Student: How does an antibody grip a mostly helical surface that mixes greasy side chains with acidic ones? The target is a structural protein from an unclassified Caudoviricetes virus, possibly just one domain.

Target: MSSLPEVKDALYSHLLTLWADKTPVVLDNEANNSEPAEWIRAVIIPLDGAQTTLGRRGNRKYTRAGTIIVSVFTKRGEGSAQADKWAEEIRGMFEGNRVGPAWFLECEVRSIGEDGSYYQVNVDCTFNYEEMK

Starting Fv: VH: DVQLQESGPSLVKPSQTLSLTCSVTGDDNGYQVWSWIRKFPGNRLEYMGYVYGNDKTYYNPSLKSRISITRDTSKNQYYLDLNSVTTEDTATYYCANLEEGYWGQGTLVTVSA VL: DIVLTQSPATLSVTPGNSVSLSCRASQSVGNLLHWYQQKSHESPRLLIKYTDILESGIPSRFRGRGRGTRFRLSINSVETEDFGMYFCQQNYRLPLTFGGGTKLEIK

The predicted pose of the binder on its target:
């Protein structure tokens, strides 16, 4: 049984390990003090869950849901090929996999388009985990 | 529970290739990142690299041209090849899934003429 | 590479007393720091993951704390089975790195 902070640490650790410094990585609401040519950002958004077992307070099992959103930023004006390739790599890290206490369902790749200095693609991956309360 | 076991030679001559196998048993179908770590005399641990999926790898830059990590999913096995060894490669070698904290028992490999 | 510096190198303690082990990182690793115990002739055993989460089956006398660059492992009322080596490991940036270890020994 796990908590959201533990799930977040496991998911971020997994991303960092498999991304292997291909670009700078910004996690959660951390400040980005550089202007890199290419980079990714990850944020985890909790969703509502449901109690799946009955019991006393502290012994009730909840199946919780959440989404990790990984945003890929590449140079504006150079097409989408690099961002699309990286988005597919990121989808492969999560979709259908178990990562620590979480298990993943489908990922959705969404082109956001050009914004400021960057072209952006998002990978939205939904997961579940279990928590006792 | 997942169990890992290293196997291979305990003695290798300088300039040869050190080849080790990690055999995985138990439930491993949710965990896909498999690493090699070695422990030198004097208790220094060095992360060597990983294999992910079928053929995605990371190698520590300190070893980059000498190391290869591969996987055979049909046998539930992962392999380490370390080329051109010297006596400084003498260590206990571990395979591990560091995400879940699973380690093999370790195998001592001595590089000696 | 992120260097993890553990101190002290050796810590002598009488069973029943409490101890605290230090791990310092050369740059921030967030919360992605783990603690291992290794006894003679055994493989490393994960005690605490992500700074302060106790691994299943590990006694509650073990406790981790810290963040960023400074981390500590505490053992309340040390028992005879606790003697051995303790390593920290960061999982924030490749290559993953380990501390040099703290040997916990009987006084």
């Amino acid at each position: 049984m796990s908590s959201l902070p533990e799930v977040k640490d496991a998911l971020y650790s997994h991303l960092l390990t498999l991304w292997a410094d291909k670009t700078p990585v910004v996690l959660d609401n951390e400040a980005n003090n550089s202007e890199p040519a290419e980079w990714i950002r990850a944020v985890i958004i909790p969703l509502d869950g449901a109690q799946t077992t009955l019991g006393r307070r502290g012994n009730r099992k909840y199946t919780r849901a959440g989404t990790i959103i990984v945003s890929v930023f590449t140079k504006r004006g150079e097409g989408s090929a690099q961002a699309d390739k990286w988005a597919e790599e990121i989808r492969g890290m999560f979709e259908g996999n178990r990562v620590g206490p979480a298990w993943f369902l489908e990922c959705e790749v969404r082109s956001i388009g050009e914004d400021g200095s960057y072209y952006q693609v998002n990978v939205d991956c939904t997961f579940n985990y279990e928590e006792m309360k | 529970d997942v169990q890992l076991q290293e196997s291979g030679p305990s003695l290798v001559k300088p300039s040869q290739t050190l080849s080790l196998t990690c055999s995985v048993t138990g439930d491993d179908n949710g965990y896909q990142v498999w690493s090699w770590i070695r422990k030198f005399p004097g208790n220094r641990l060095e992360y060597m690299g990983y294999v992910y999926g079928n053929d995605k790898t990371y190698y520590n830059p300190s070893l980059k041209s000498r190391i290869s990590i591969t996987r055979d999913t049909s046998k539930n096995q992962y392999y380490l090849d370390l080329n051109s060894v010297t006596t400084e490669d003498t260590a206990t070698y571990y395979c591990a899934n560091l995400e879940e904290g699973y380690w093999g028992q370790g195998t001592l490999v001595t590089v000696s003429a | 590479d992120i260097v993890l510096t553990q101190s002290p190198a050796t810590l002598s303690v009488t069973p029943g007393n409490s101890v605290s082990l230090s791990c310092r990182a050369s740059q921030s690793v967030g919360n992605l720091l783990h603690w291992y115990q290794q006894k003679s002739h055994e493989s490393p055993r994960l005690l605490i993951k992500y700074t302060d989460i106790l691994e299943s089956g590990i006694p509650s006398r073990f406790r981790g704390r810290g963040r960023g660059t400074r981390f500590r492992l505490s053992i309340n009322s040390v028992e005879t089975e606790d003697f051995g080596m303790y390593f920290c490991q960061q999982n924030y940036r490749l290559p993953l790195t380990f501390g040099g270890g703290t040997k916990l020994e009987i006084k």

Tutor: It must cover the greasy parts while giving polar groups partners. Here the heavy chain meets target H14, T17, L18 and M93, while the light chain runs from target E6 to A20. Numbering is sequential along each chain. All structures and binding changes are a model's predictions for each variant, not measurements.

Student: What do heavy-chain Y50H and Y52F with light-chain R93Y do?

Tutor: They underperform the start badly in silico, with no reliable pose. The original CDR-H2 tyrosines both cover target L18 and hydrogen-bond to the target backbone, Y50 at T17 and Y52 at G92. Losing both hydroxyls may matter, though the mutations aren't separated.

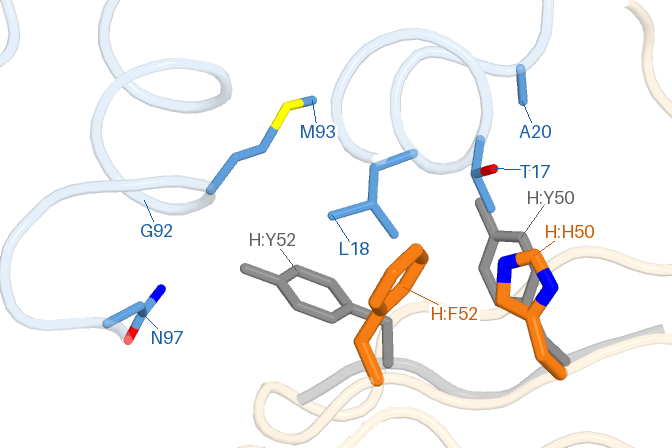
Heavy-chain Y50H and Y52F overlaid on the earlier pose near target T17, L18 and G92, with old side chains gray, new ones orange and target residues blue. Only one of the repeated predictions is pictured each time, with dashes for its possible hydrogen bonds; the text counts only contacts that most of the models share.

Student: And heavy-chain Y52K with light-chain N31D and N91D?

Tutor: This trial also underperforms heavily in silico and gives no dependable pose. Lysine replaces a ring lying against target L18 and M93. Light-chain N31 borders target D9 and N91 bonds to target S13, so the aspartates may be repelled by this acidic helix.

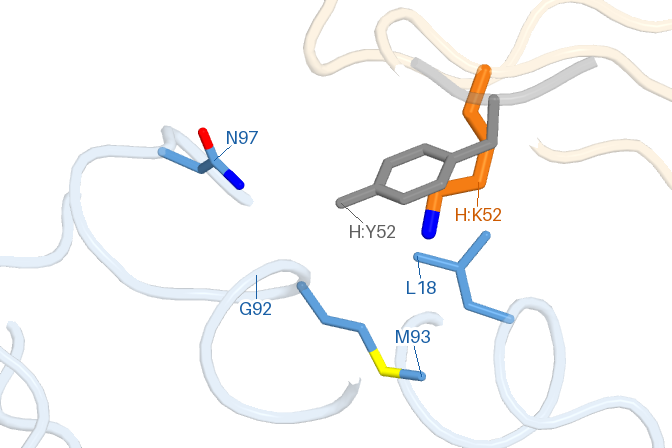
Heavy-chain Y52K overlaid on the earlier pose near target L18, G92 and M93.

Student: Heavy-chain Y50S and Y58V, plus light-chain Y92R?

Tutor: In silico they underperform by far, and their placement is uncertain. The rings that met target T17, L18 and L16, and grazed A20, are gone, plausibly leaving too little hydrophobic cover.

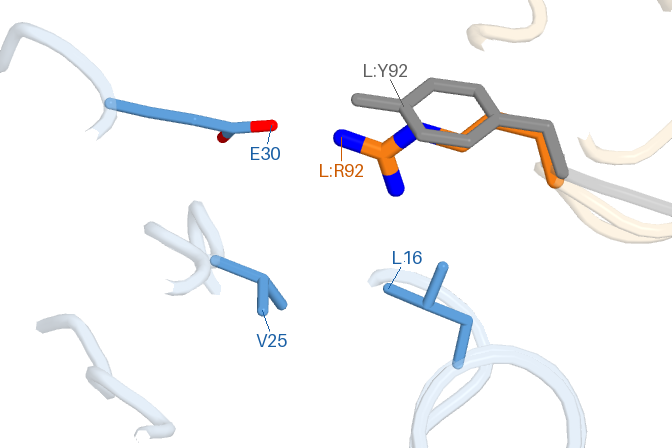
Light-chain Y92R near target L16, V25 and E30.

Student: What about heavy-chain E99Y with light-chain N91S and Y92K?

Tutor: The variant underperforms sharply in silico. In CDR-H3, Y99 reaches target S13 and T17 but forfeits glutamate's hydrogen bond to target H14. Light-chain S91 keeps the bond to target S13, K92 only brushes target L16, and L32 loses its grip on the helix.

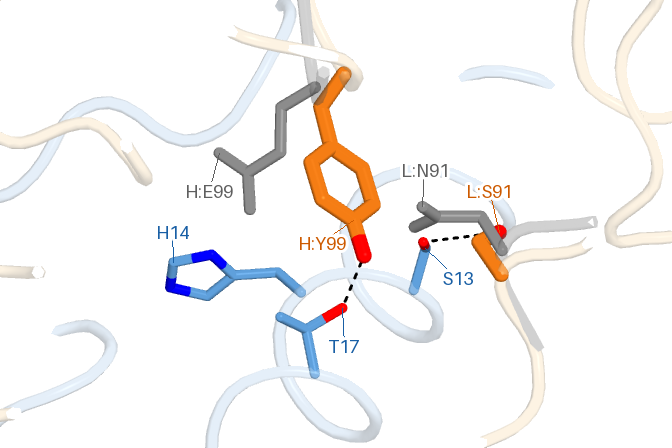
Heavy-chain E99Y and light-chain N91S beside target S13, H14 and T17.

Student: Light-chain N31E and I53L?

Tutor: They underperform severely in silico, without a trustworthy pose. Glutamate adds negative charge near target D9, while leucine reshapes a side chain resting on target E6. Repulsion is plausible, but either mutation could be responsible.

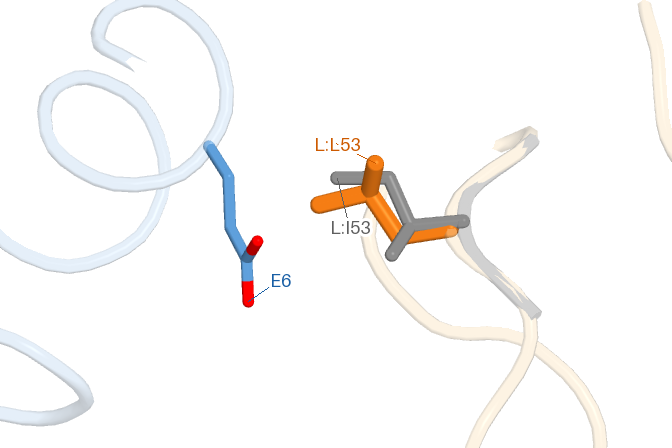
Light-chain I53L overlaid on the earlier pose beside target E6.

Student: Heavy-chain G30A with light-chain L32I and Y50L?

Tutor: Again the variant greatly underperforms in silico and finds no convincing pose. Heavy-chain G30 has no stable contact, but light-chain L32 and Y50 together cover target D9, A10 and S13. Altered branching and a missing ring may spoil that fit.

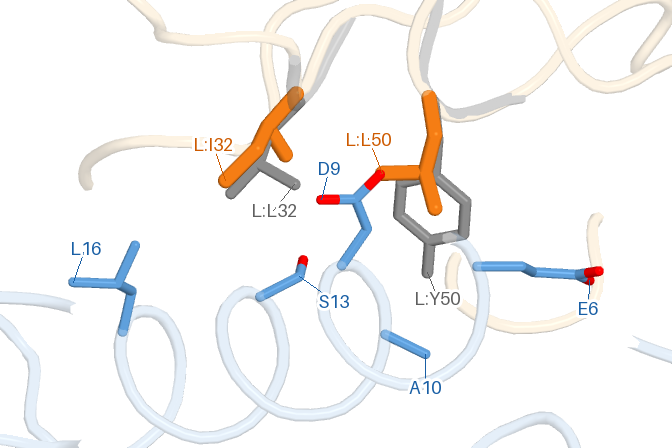
Light-chain L32I and Y50L overlaid on the earlier pose along target D9, A10 and S13.

Student: How about heavy-chain V33I with light-chain N91S?

Tutor: This pair outperforms the start in silico and becomes the incumbent. In CDR-H1, valine reaches only target L18, whereas isoleucine, one carbon larger, also meets H14 and T17. Light-chain S91 preserves the bond to target S13. Fuller packing is a likely explanation, although the mutations arrive together.

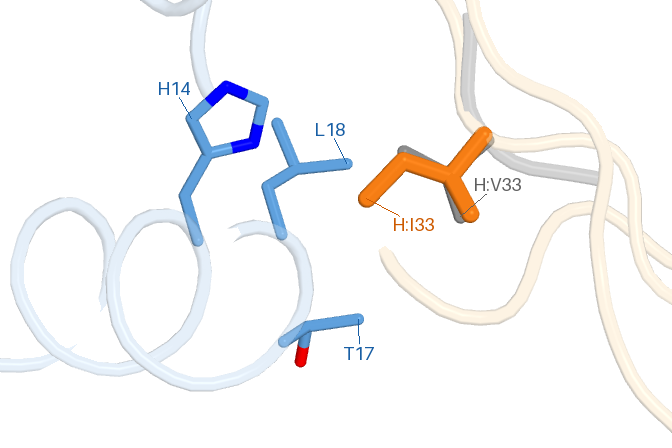
Heavy-chain V33I against target H14, T17 and L18.

Student: From there, heavy-chain Y31K and Y50S?

Tutor: They underperform the incumbent by a wide margin in silico, with no credible pose. One lost ring rested on target N97. The other covered target T17 and L18, and serine is probably too short to replace its packing or backbone bond.

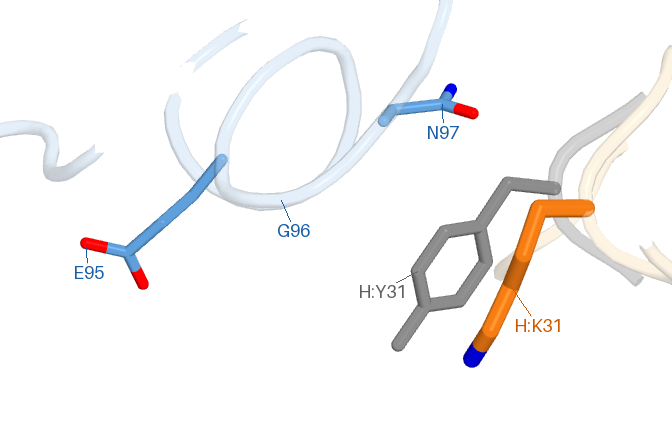
Heavy-chain Y31K overlaid on the earlier pose near target E95, G96 and N97.

Student: And heavy-chain Y31K with light-chain D52S and L94V?

Tutor: These outperform the incumbent in silico, so all three are carried forward. Heavy-chain K31 merely grazes target G92 and N97. Light-chain V94 keeps leucine's contacts with target T17 and A20, and S52 removes a negative charge without steadily touching the target. The visible gains are in CDR-H2: Y50 bonds to the backbone of target L18, Y52 meets target H14, and Y58 meets target A20. No single mutation earns the credit, but Y31K being tolerated points to Y50S in the previous trial.

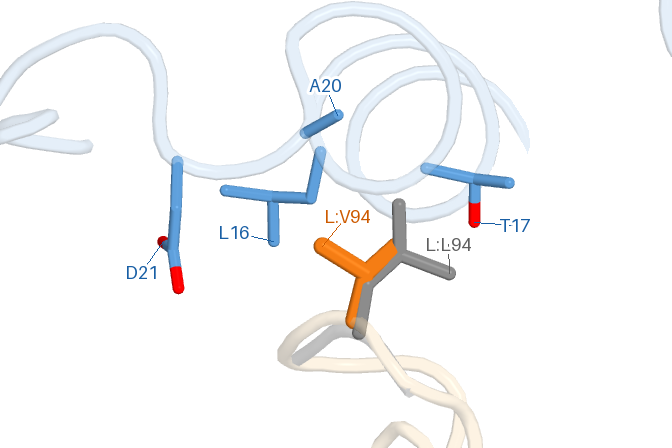
Light-chain L94V beside target T17 and A20.

Student: Heavy-chain I33L and E99D, with light-chain S91R?

Tutor: In silico, that underperforms. Heavy-chain L33 retains only glancing contact with target T17 and L18, and the shorter D99 no longer holds target H14. Light-chain R91 still hydrogen-bonds to target S13, now through backbone. Heavy-chain K31 gains a bond to target G92, but Y52 loses its own, and salt bridges to target E89 and R98 vanish. Shape and reach seem to matter even in conservative swaps.

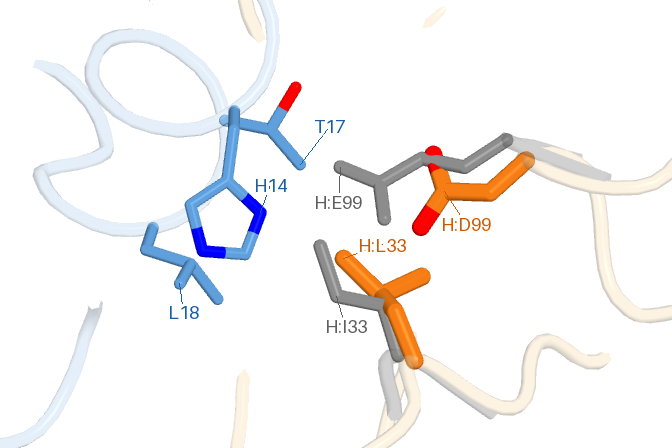
Heavy-chain I33L and E99D near target H14, T17 and L18.

Student: Light-chain Y50W and Y92K?

Tutor: They draw level in silico, so the incumbent stays. Tryptophan covers target D9 and A10 and adds S13, while lysine trades packing on target L16 for a salt bridge to target E30. Bridges to target E6 and R98 disappear, perhaps offsetting this. With both Y92K and N91S tolerated elsewhere, heavy-chain E99Y becomes the main suspect in their shared trial.

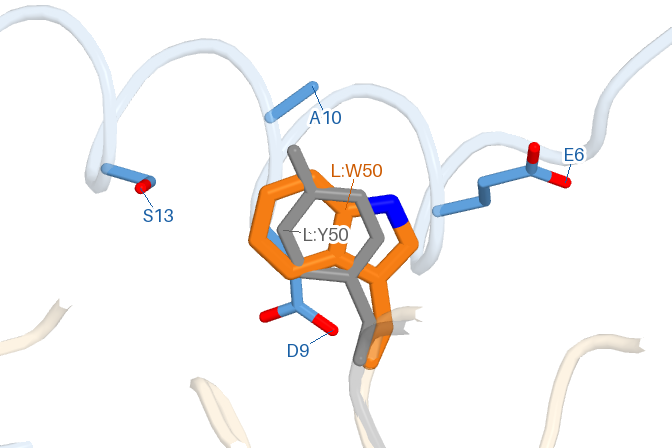
Light-chain Y50W along target D9, A10 and S13.

Student: Heavy-chain N29F and Y50L with light-chain L32W?

Tutor: The variant underperforms drastically in silico. Light-chain W32 adds target Y12, L27 and a bond to the D9 backbone, though R93 loses target D21. Heavy-chain F29 finds no steady partner, and L50 scarcely reaches target T17 and L18, losing both backbone bonds. Extra contact elsewhere apparently cannot compensate.

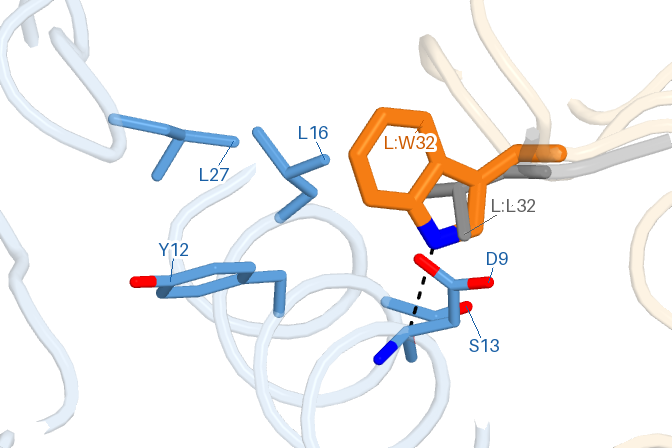
Light-chain L32W among target D9, Y12, S13 and L27.

Student: Heavy-chain E100L and light-chain Y50F?

Tutor: They roughly match the incumbent in silico and aren't kept. Leucine gives up the salt bridge to target R98, and phenylalanine covers target D9 and A10 as tyrosine does. Both that bridge and this hydroxyl look dispensable.

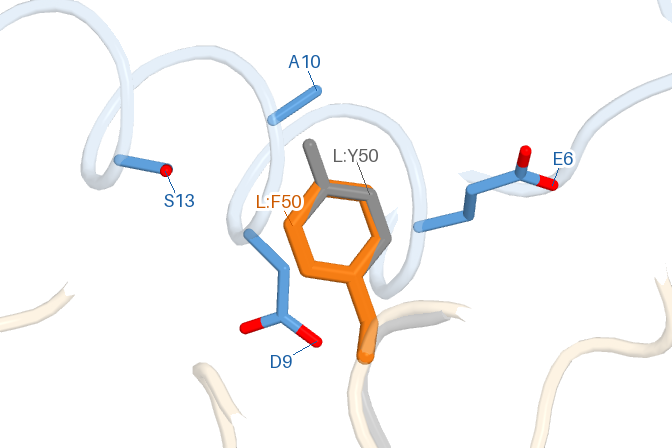
Light-chain Y50F beside target D9 and A10.

Student: Heavy-chain Y50W with light-chain Y92N?

Tutor: It's about a tie in silico, leaving the incumbent in place. Tryptophan still covers target T17 and L18 and bonds to the T17 backbone, though not to that of L18. A large ring with a hydrogen-bond donor seems to suffice. Asparagine hardly touches target L16, suggesting that light-chain position 92 is forgiving.

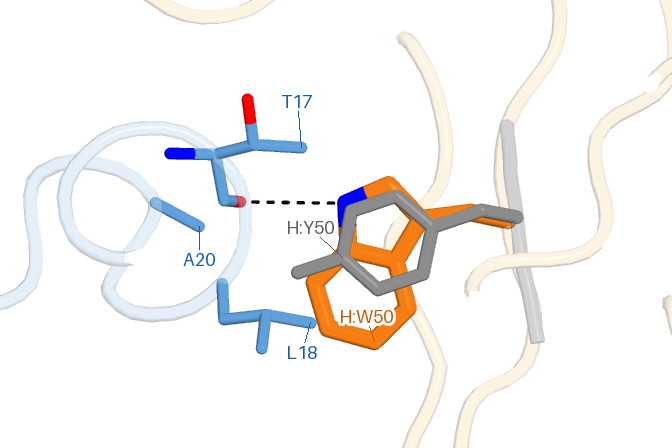
Heavy-chain Y50W against target T17, L18 and A20.

Student: Heavy-chain G30E and K56Y?

Tutor: Performance in silico is essentially unchanged, and neither is retained. E30 only skims target R98. Y56 rests on target E89, surrendering lysine's salt bridge there and its contacts with target L18. It also removes a positive charge near target K22, so the effects may cancel.

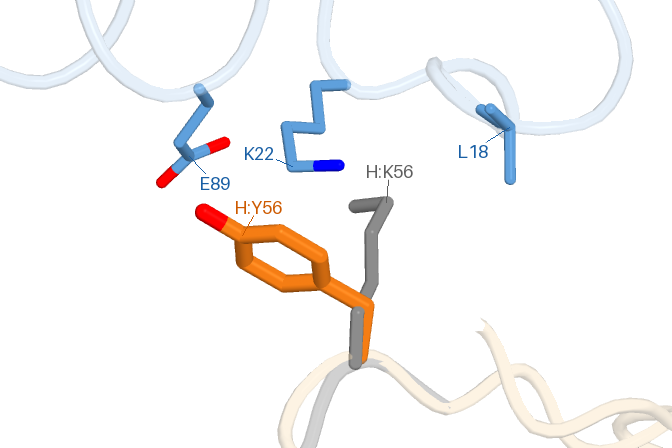
Heavy-chain K56Y near target L18, K22 and E89.

Student: Heavy-chain N29W and K31H?

Tutor: These hold even in silico without displacing the incumbent. Glancing contacts firm up, with W29 lying against target R98 and H31 making a backbone hydrogen bond with target N97. Heavy-chain Y52 loses target H14, however, and added contact at this edge brings no evident net benefit.

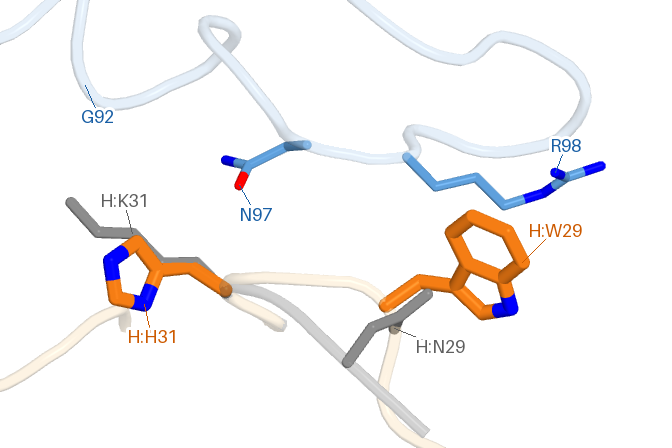
Heavy-chain N29W and K31H near target G92, N97 and R98.

Student: Heavy-chain G30K and Y50R?

Tutor: They underperform steeply in silico, and no pose is convincing. G30 only grazes target N97, whereas Y50 covers target T17 and L18. Arginine can donate hydrogen bonds, but probably suits that greasy patch poorly. Lysine near target R98 may contribute too.

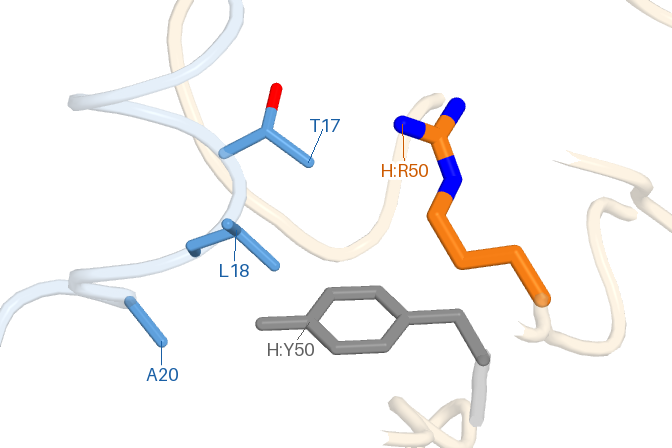
Heavy-chain Y50R overlaid on the earlier pose near target T17, L18 and A20.

Student: Which design is best overall?

Tutor: The one with heavy-chain Y31K and V33I and light-chain D52S, N91S and L94V. It far outperforms the start in silico, with a confidently predicted interface.

Final Fv: VH: DVQLQESGPSLVKPSQTLSLTCSVTGDDNGKQIWSWIRKFPGNRLEYMGYVYGNDKTYYNPSLKSRISITRDTSKNQYYLDLNSVTTEDTATYYCANLEEGYWGQGTLVTVSA VL: DIVLTQSPATLSVTPGNSVSLSCRASQSVGNLLHWYQQKSHESPRLLIKYTSILESGIPSRFRGRGRGTRFRLSINSVETEDFGMYFCQQSYRVPLTFGGGTKLEIK

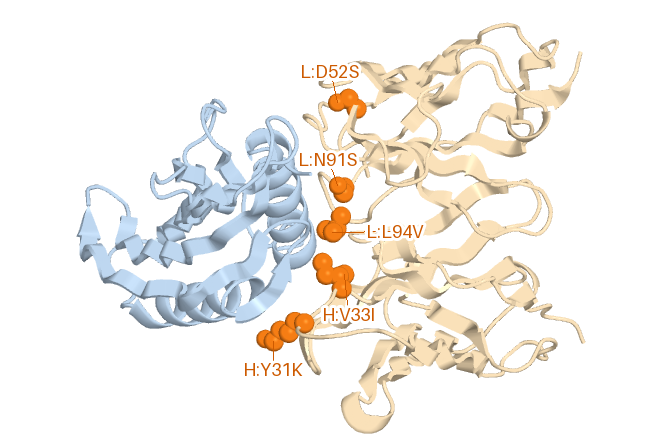
The final complex, with the target pale blue, the binder pale orange and side chains differing from the start as orange spheres.

Student: So what does this target want?

Tutor: The predictions favor close packing around target H14, T17 and L18. On the heavy chain, that means isoleucine at 33, tyrosine or tryptophan at 50, tyrosine at 52 to cover target M93 and bond to nearby backbone, and glutamate at 99 to reach target H14.

On the light chain, they favor leucine at 32 and an aromatic ring at 50 over target D9, a small polar residue at 91 for target S13, and valine at 94 against target T17 and A20. Light-chain 92 and heavy-chain 29, 31, 56 and 100 appear more permissive.

They disfavor smaller or charged residues at heavy-chain 50, replacing heavy-chain Y52 or E99, and acids at light-chain 31, although each warning rests on mutations tested in combination.